Mutating an antibody Fv against thymidylate kinase

The surface this antibody covers on thymidylate kinase from Actinomycetes is a helical stretch rich in lysine and arginine, together with an adjoining loop and strand. Every structure and binding effect described here comes from computation, not measurement.

Target sequence: MGQLIAIEGVDGAGKRTLTAALTKRCGKQGLSVATLDFPRYGRSVYADLAAESLTGGHGDVVSSAYAMGLLFALDRRSALGEIAELIAANDLVILDRWVASNAAYGAARLHQDGDGDMARWVDELEYQRFGLPHPDWQVFLNVSPELAQQRARHREERESARTRDTYERDADLQSRVSAAYADLAQRNWGGPWVITDGGDPDALAERLLRRV

Starting design: VH: EVKLHQSGAELVNPGASVKISCKAPGYISTNLLLEWVKQRPGHGLEWIGEIIPNYGDTNYNEKFKDKATFTADTSSNTAYMQLSSLTSDDSAVYYCAKPVNNYWGQGTTVTVSS VL: DIELTQSPSSMYASLGERVTITCKASQDVGNNLNWFQQKPGKSPKTLIYHTSKLQDGVPSRFSGSGSGQDYSLIISSLEFEDMGIYYCLQYKNDPETFGGGTKLELK

In silico complex, binder last:
Amino acid sequence: MGQLIAIEGVDGAGKRTLTAALTKRCGKQGLSVATLDFPRYGRSVYADLAAESLTGGHGDVVSSAYAMGLLFALDRRSALGEIAELIAANDLVILDRWVASNAAYGAARLHQDGDGDMARWVDELEYQRFGLPHPDWQVFLNVSPELAQQRARHREERESARTRDTYERDADLQSRVSAAYADLAQRNWGGPWVITDGGDPDALAERLLRRV
Amino acid sequence: EVKLHQSGAELVNPGASVKISCKAPGYISTNLLLEWVKQRPGHGLEWIGEIIPNYGDTNYNEKFKDKATFTADTSSNTAYMQLSSLTSDDSAVYYCAKPVNNYWGQGTTVTVSS
Amino acid sequence: DIELTQSPSSMYASLGERVTITCKASQDVGNNLNWFQQKPGKSPKTLIYHTSKLQDGVPSRFSGSGSGQDYSLIISSLEFEDMGIYYCLQYKNDPETFGGGTKLELK
């Protein structure tokens, strides 16, 4: 049966680029690879409702970390059949986000760490109650400070206090989510983890693959 | 069955473009990487690049970056390579392949007339 | 780009002879090396992948070995059907690169 690997990280961390590099590497070794991205926007009513809530729909749903967590969890649960088929047909299945995304974002929203109530609730709901599969590896793609500064330099056309207020709020959220992922990784939450900056996908592939 | 079937031979004028197809029932769903290779008499084999059809992601040998364009149509299990601004140096046999699994197309001969 | 230098560029050998073809890489390619055979007018055929793994349907008289920068393809006892051109390929770094080929002819 194929390995299951989840790639985790904040938006803009380069998860698609890492997935493509791993797919290329495994393909050159003769392995078959399938990928699936979460949330499944356009394919799952639960994911679509979550997206609508994030853009102002469905009243106060977005204000509840637990309500949003439920929508994302139901999206994953509704994918169980598809994931089982992919694991049966492929040597490697790569998930762009999995259960740990719910734990990291939910904990960050509630100012908790990986030992807090949100991470425990996600584990109980998605792994224990829903019976979702644990990945063989969870890869945290940690964006380097240089990449963060590169994004800041691109926005440096005007010096304005108003621009910084918006950016500061986004950076605080991004920082808390990254810290939550790092904490989950240190705890082996949901299974084993690898932390990478994406700079050596060949070395990563060698570490992750059971078959040689 | 995984068998790569390429489009037929092409005779084209200098400056024209040609599009080579590579059909492989099932390879899109089980193998996400397809490579393209050029062979000229006396010059051996050259890697042109690769495509991950499900993502549309491409990676080109810098030598061919302005010459070749890869696309794929996953609904028809067909990948394509377009060669542009053809010169006599582009006269060659072109292969689509997954070499590690010993899947090679039969080759497509492109001849650029003068 | 990683350059692969094959030696010899051509050779003659007798039936039953042990044949060794070498491929030297300009830098370490680890186990990321394949060997192909091509007969006139035919597509290449993969003989060895991942430096030493024998492709399905390839006779056991073929073997591959090597590490770092130095690699070999060995035919333990040459047969008539082994005539053709042999290529190595590295896929450690992009662009992937082929060796210049070794033409093997019967004496």
């Amino acid at each position: 049966m194929g390995q299951l690997i989840a790639i985790e990280g904040v938006d803009g961390a380069g998860k698609r680029t890492l997935t493509a590099a791993l797919t290329k590497r495994c393909g050159k070794q003769g392995l078959s690879v399938a990928t699936l991205d979460f949330p499944r926007y356009g394919r799952s009513v639960y994911a679509d409702l979550a997206a609508e809530s994030l853009t102002g729909g469905h009243g106060d749903v977005v204000s509840s970390a637990y309500a949003m967590g439920l929508l994302f969890a139901l999206d994953r649960r509704s994918a169980l059949g598809e994931i089982a088929e992919l694991i049966a047909a492929n040597d490697l299945v790569i998930l762009d986000r999995w259960v740990a995304s719910n734990a990291a974002y939910g904990a960050a929203r509630l100012h908790q760490d990986g030992d807090g109530d949100m991470a425990r609730w996600v584990d109980e709901l998605e792994y224990q109650r829903f019976g979702l599969p644990h990945p063989d590896w969870q890869v945290f793609l940690n964006v380097s400070p240089e990449l963060a500064q590169q994004r800041a330099r691109h926005r440096e056309e005007r010096e304005s206090a108003r621009t910084r207020d918006t950016y500061e709020r986004d950076a605080d959220l991004q920082s808390r989510v990254s810290a939550a992922y790092a904490d989950l990784a240190q705890r082996n939450w949901g299974g084993p983890w690898v932390i990478t900056d994406g700079g050596d996908p060949d070395a990563l592939a060698e570490r992750l693959l059971r078959r040689v | 069955e995984v068998k790569l079937h390429q489009s037929g031979a092409e005779l084209v004028n200098p400056g024209a473009s040609v599009k080579i197809s590579c059909k492989a029932p099932g390879y899109i769903s089980t193998n996400l990487l397809l490579e393209w290779v050029k062979q000229r008499p006396g010059h051996g084999l050259e890697w042109i690049g690769e495509i991950i059809p499900n993502y549309g992601d491409t990676n080109y040998n810098e030598k061919f970056k302005d010459k070749a364009t890869f696309t794929a149509d996953t609904s028809s299990n067909t990948a394509y390579m377009q060669l542009s601004s053809l010169t006599s140096d582009d006269s060659a046999v072109y292969y689509c392949a997954k070499p590690v699994n010993n899947y090679w197309g039969q080759g497509t001969t492109v001849t650029v007339s003068s | 780009d990683i350059e692969l230098t094959q030696s010899p560029s051509s050779m003659y050998a007798s039936l039953g002879e042990r044949v060794t073809i070498t491929c030297k890489a300009s830098q370490d390619v680890g186990n990321n090396l394949n060997w192909f055979q091509q007969k006139p007018g035919k597509s290449p055929k993969t003989l060895i992948y991942h430096t030493s793994k024998l492709q399905d349907g390839v006779p056991s008289r073929f073997s591959g070995s090597g590490s770092g920068q130095d690699y070999s393809l060995i035919i333990s006892s040459l047969e008539f059907e082994d005539m053709g051109i042999y290529y190595c390929l590295q896929y450690k770094n992009d662009p992937e690169t082929f060796g210049g080929g070794t033409k093997l002819e019967l004496k």

Residues are numbered sequentially along each chain. Antibody residues are labelled heavy or light, and all others belong to the target. Initially, heavy Leu32, Leu33, Ile52 and Tyr55 lie along the helix between Arg16 and Lys28, while heavy Glu50, light Asp94 and light Glu96 form salt bridges with Lys28. Each mutant is made from, and compared with, the best design so far, called the working design.

The heavy N101Y mutant shows much poorer predicted binding. Heavy Asn101, in CDR-H3, only grazes Gly30, and with tyrosine there the complex cannot be modelled reliably. The ring may be too bulky, but the contacts cannot establish a cause.

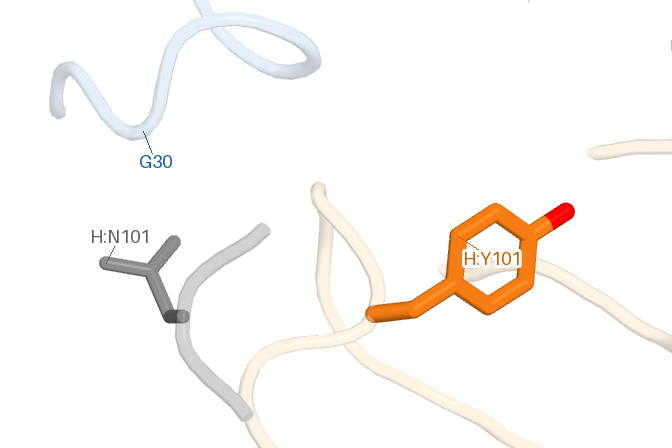
Heavy N101Y near Gly30, with the mutant laid onto the earlier pose, the old side chain in gray, the new one in orange and the target in blue. Throughout, dashed lines are the polar contacts of just the one model drawn; some don't hold up in repeat predictions, and the text doesn't count them.

The heavy Y55F mutant's affinity is estimated to be higher than that of the working design. Removing the hydroxyl from this CDR-H2 residue preserves its backbone hydrogen bond to Arg16 and its contact with Arg16, Thr19 and Thr35, though not with Ala20. Elsewhere, heavy Asn31 gains a hydrogen bond to Thr35, and light His50 one to the Gln29 backbone. A less polar ring probably suits the methyl and methylene groups of this patch. Y55F is kept.

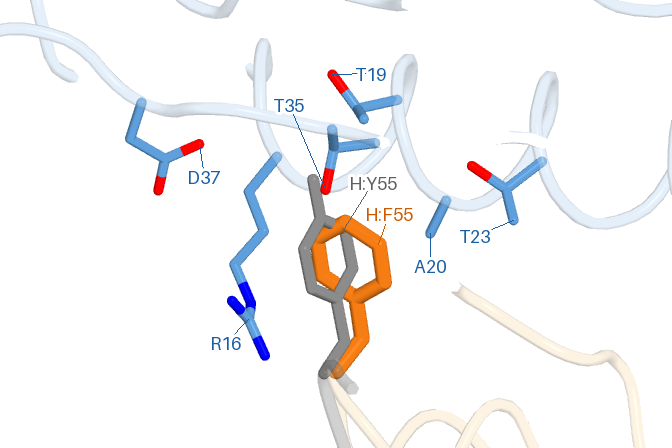
Heavy Y55F beside Arg16, Thr19, Ala20 and Thr35.

When heavy F55H is introduced, predicted binding declines. Histidine keeps the backbone bond to Arg16 and adds a hydrogen bond to Thr35, but no longer rests against Arg16 or Thr19. Heavy Asn31 loses its own bond to Thr35. The new polar contact apparently does not repay the lost nonpolar cover, so phenylalanine stays.

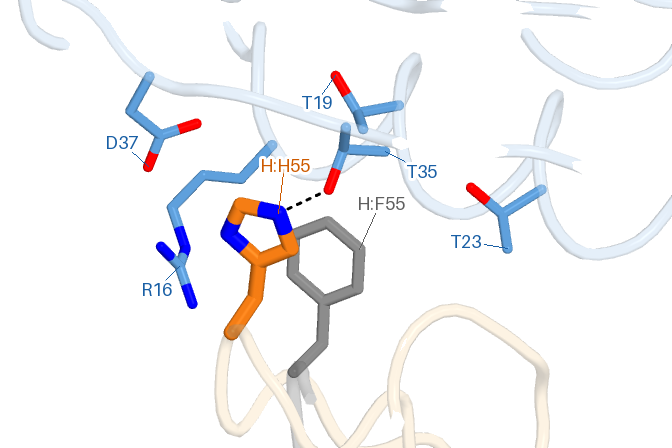
Heavy F55H with Arg16, Thr19 and Thr35.

With heavy N31H, the antibody is expected to bind far worse. In CDR-H1, the asparagine's hydrogen bond to Thr35 gives way to a ring lying against Val33 and Thr35. Bonds from heavy Asn101 to the Gly30 backbone and from light Asn32 to Gln29 also disappear, suggesting that the larger residue unsettles the wider interface.

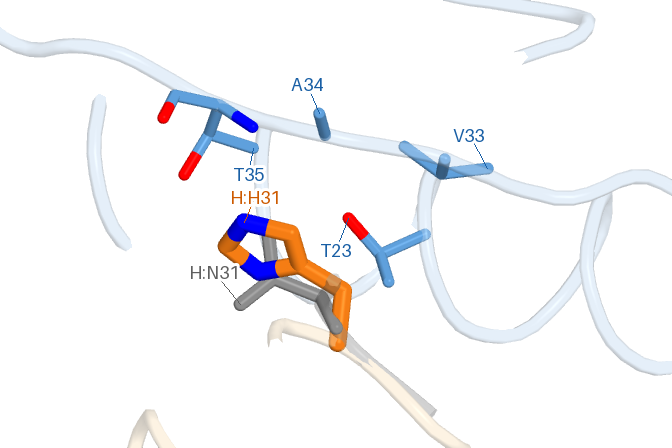
Heavy N31H beside Val33 and Thr35.

Heavy N101L appears strongly detrimental to modelled binding. In the working design, heavy Asn101 now hydrogen-bonds to the Gly30 backbone, which a leucine side chain cannot do. Leucine finds no lasting contact, the antibody shifts, and the light chain's bonds to Gln29 are lost. Taken with the tyrosine result, this suggests that the position prefers a compact polar residue.

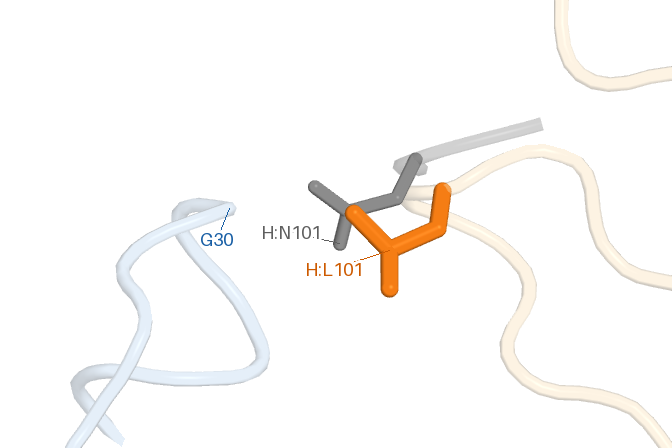
Heavy N101L near Gly30.

Applied to the working design, light E96W is predicted to disfavor binding severely. It removes a CDR-L3 carboxylate paired with Lys28, and no dependable arrangement of the complex emerges. Lost charge pairing and the bulk of the indole are both plausible causes.

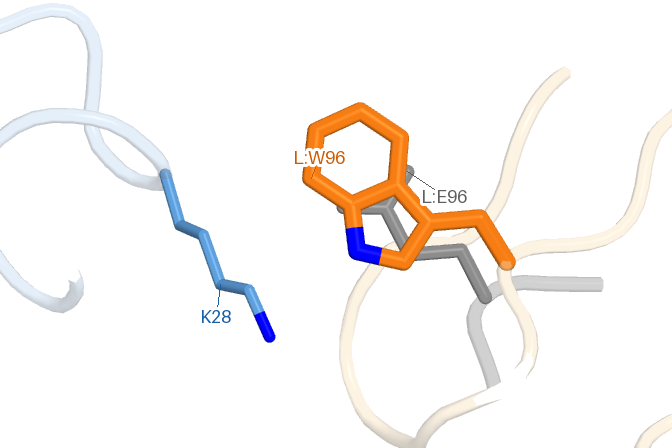
Light E96W near Lys28.

The heavy T30H mutant shows poorer binding in the prediction. The CDR-H1 threonine only brushes Val33 and Asn90, and histidine makes no persistent contact. The cost may be indirect, since heavy Lys98 leaves Gly27 and the bonds from heavy Asn101 to Gly30 and light Asn32 to Gln29 break.

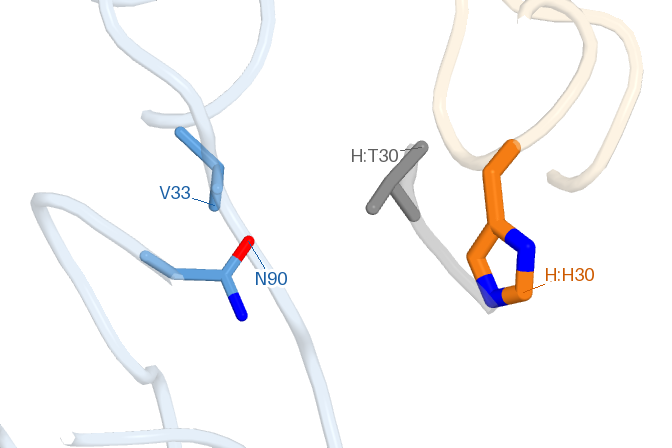
Heavy T30H with Val33 and Asn90.

The heavy N31Y mutant's affinity is estimated to fall below that of the working design. Tyrosine gives up the hydrogen bond to Thr35 and finds no stable partner. Heavy Asp57 gains a salt bridge with Arg16, but heavy Leu33 and Lys98 both lose touch with Gly27. As with histidine, a ring here seems to disturb neighboring contacts.

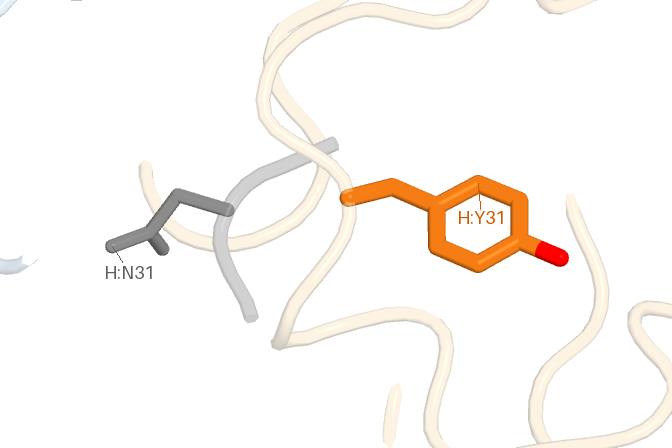
Heavy N31Y, with the old binder laid onto the new pose and no target residue close enough to draw.

When heavy V100S is introduced, computed binding improves. The CDR-H3 valine lies against Gln29 and Gly30, whereas serine stays against Gln29 and hydrogen-bonds to the Lys28 backbone. The light chain trades its bonds to Gln29 for bonds from light Asn32 and Tyr91 to Arg25. A smaller side chain may fit the end of the helix more easily. V100S joins the working design.

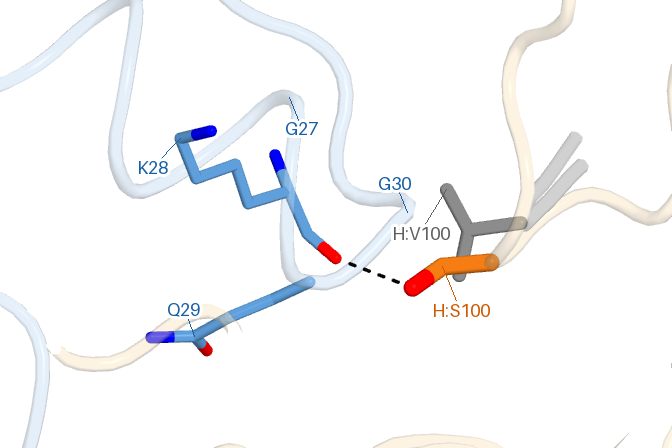
Heavy V100S beside Lys28, Gln29 and Gly30.

As for heavy S100A, the antibody is predicted to bind about as well as before. Alanine retains the Gln29 contact without the hydrogen bond to Lys28, which suggests that serine's advantage over valine owes more to size than to its hydroxyl. Serine remains.

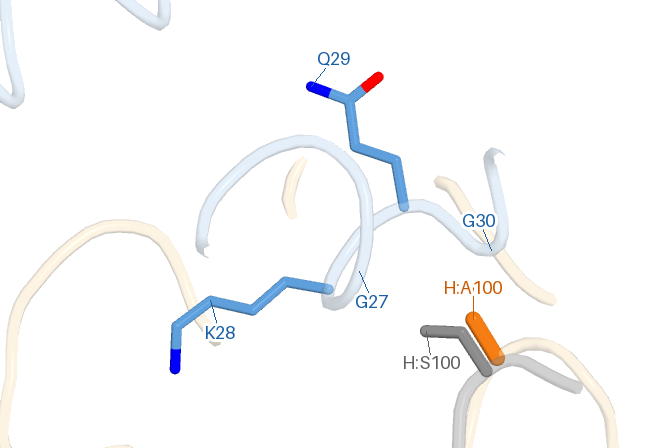
Heavy S100A beside Lys28 and Gln29.

The combination of heavy S29L, heavy N31G and light Y49D appears highly detrimental to predicted binding. Heavy position 29 has no sustained contact either way. Heavy Asn31 by now only skims the target, as does the glycine replacing it, and light framework position 49 stays at the fringe of Gln29. Light His50 loses its contact with Gln29. These small changes do not explain so large a drop, and no single mutation can be blamed.

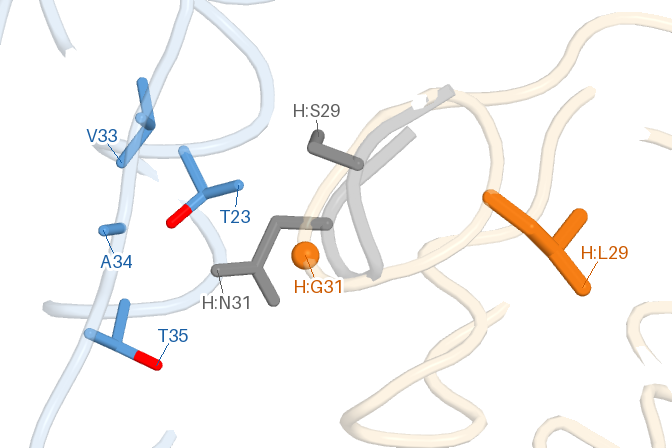
Heavy N31G and S29L, with Thr23, Val33 and Thr35.

Applied to the working design, light Y91E strongly disfavors modelled binding. The CDR-L3 tyrosine lies against Lys28 and Gln29 while its backbone hydrogen-bonds to Arg25. With glutamate, the complex has no trustworthy pose. Although an acid might seem suited to this basic surface, the ring's broad contact is probably what is needed here.

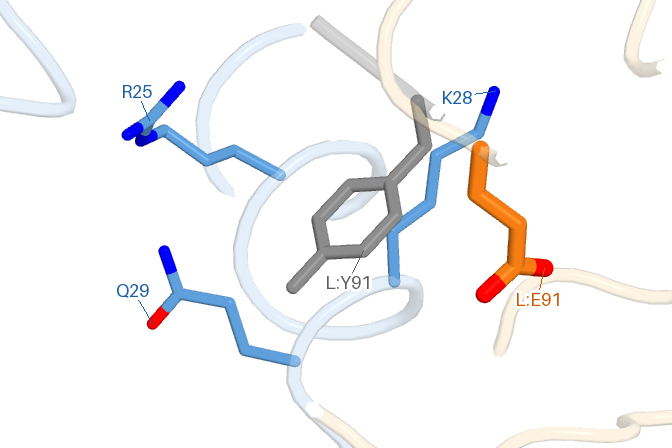
Light Y91E among Arg25, Lys28 and Gln29.

The mutant combining heavy I52L, light N32D and light K92R shows better predicted binding. In CDR-H2, leucine contacts Lys24 where isoleucine contacted Thr23. In CDR-L1, aspartate turns a hydrogen bond with Arg25 into a salt bridge. In CDR-L3, arginine keeps the lysine's salt bridge with Glu206, though it brings positive charge close to Arg25. Heavy Asn101 loses contact with Gly30, and light Tyr91 loses its bond to Arg25. The new charge pair is an attractive explanation, but the three effects cannot be separated. All three mutations are carried forward.

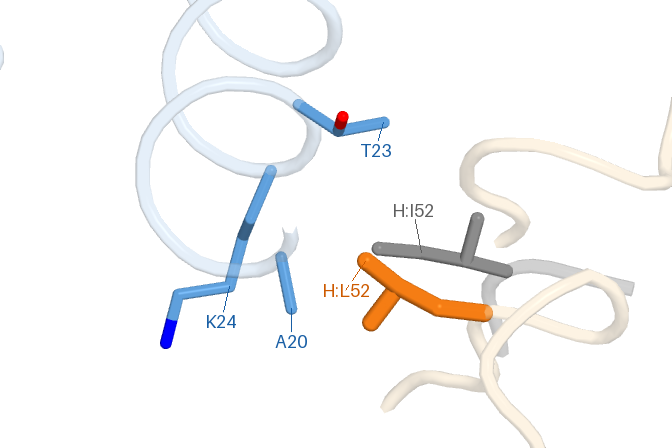
Heavy I52L beside Ala20, Thr23 and Lys24.

The light D94Y mutant's affinity is estimated to be close to that of the working design. The CDR-L3 aspartate forms salt bridges with Lys24 and Lys28, while tyrosine hydrogen-bonds to the former and lies along the latter. Heavy Glu50 also parts from Lys24. The ring's contacts seem to offset the lost charge pairs, and aspartate is retained.

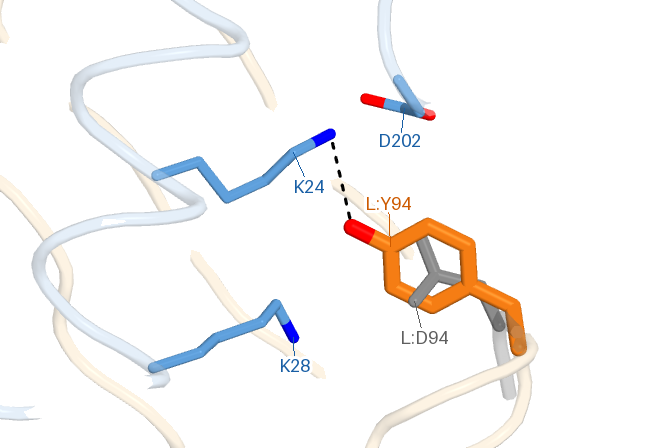
Light D94Y with Lys24 and Lys28.

When heavy L33F is introduced, binding is expected to decline. Phenylalanine touches the same Lys24, Gly27 and Lys28 as the CDR-H1 leucine. Heavy Asn31 gains a bond to the Val33 backbone, but heavy Leu32 comes away from Thr23. The larger ring may displace the loop without reaching any new partner itself.

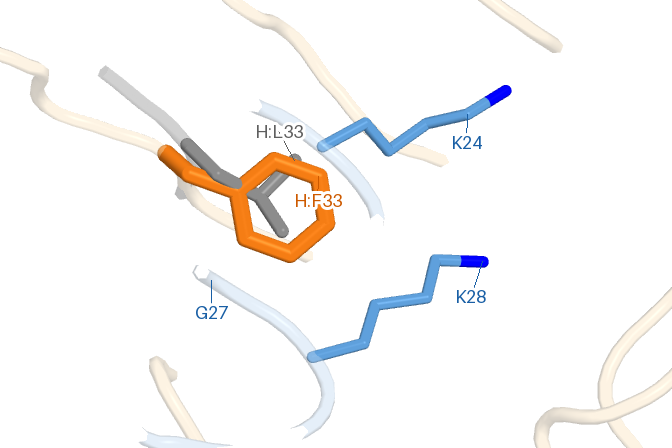
Heavy L33F against Lys24, Gly27 and Lys28.

With heavy S100T, the antibody ends up binding worse in the prediction. The hydrogen bond moves from the Lys28 backbone to that of Gly27, and the side chain touches Lys28 and Gly30 instead of Gln29. Heavy Leu32 and Leu52 lose their contacts with the helix. Threonine, like valine, branches at the beta carbon, and this shape seems to fit less well than serine or alanine.

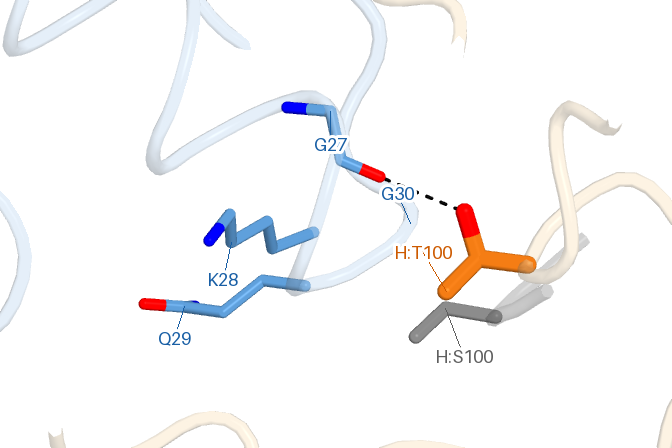
Heavy S100T among Gly27, Lys28, Gln29 and Gly30.

The best design therefore carries heavy I52L, Y55F and V100S with light N32D and K92R. It is predicted to bind far better than the starting design, and its interface is modelled with confidence.

Final design: VH: EVKLHQSGAELVNPGASVKISCKAPGYISTNLLLEWVKQRPGHGLEWIGEILPNFGDTNYNEKFKDKATFTADTSSNTAYMQLSSLTSDDSAVYYCAKPSNNYWGQGTTVTVSS VL: DIELTQSPSSMYASLGERVTITCKASQDVGNDLNWFQQKPGKSPKTLIYHTSKLQDGVPSRFSGSGSGQDYSLIISSLEFEDMGIYYCLQYRNDPETFGGGTKLELK

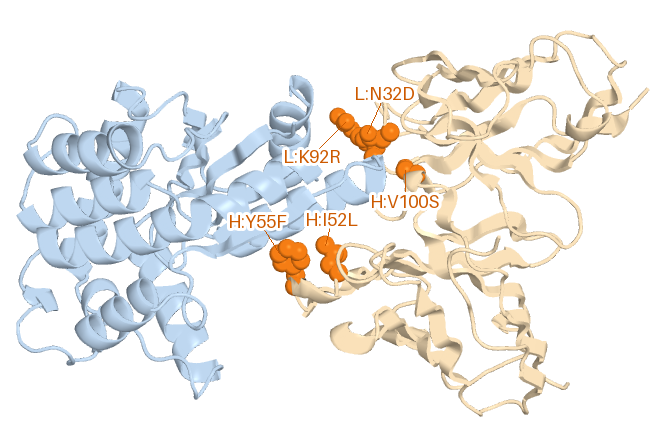
The final complex, with the target in pale blue, the antibody in pale orange and the mutated side chains as orange spheres.

Against this target, the predictions favor carboxylates around the basic helix: heavy Glu50 and light Glu96 at Lys28, and possibly light Asp32 at Arg25. Light position 94 accepts aspartate or tyrosine, and a basic residue at light 92 pairs with Glu206. Nonpolar contact completes the interface, with phenylalanine at heavy 55 over Arg16 and Thr19, leucines at heavy 32, 33 and 52 along the helix, and tyrosine at light 91 against Lys28 and Gln29. At the helix end, the models prefer a small, unbranched residue at heavy 100 and asparagine at heavy 101. They disfavor rings at heavy 30, 31, 33 and 101, leucine at heavy 101, histidine at heavy 55, tryptophan at light 96, and exchanging the ring at light 91 for an acid.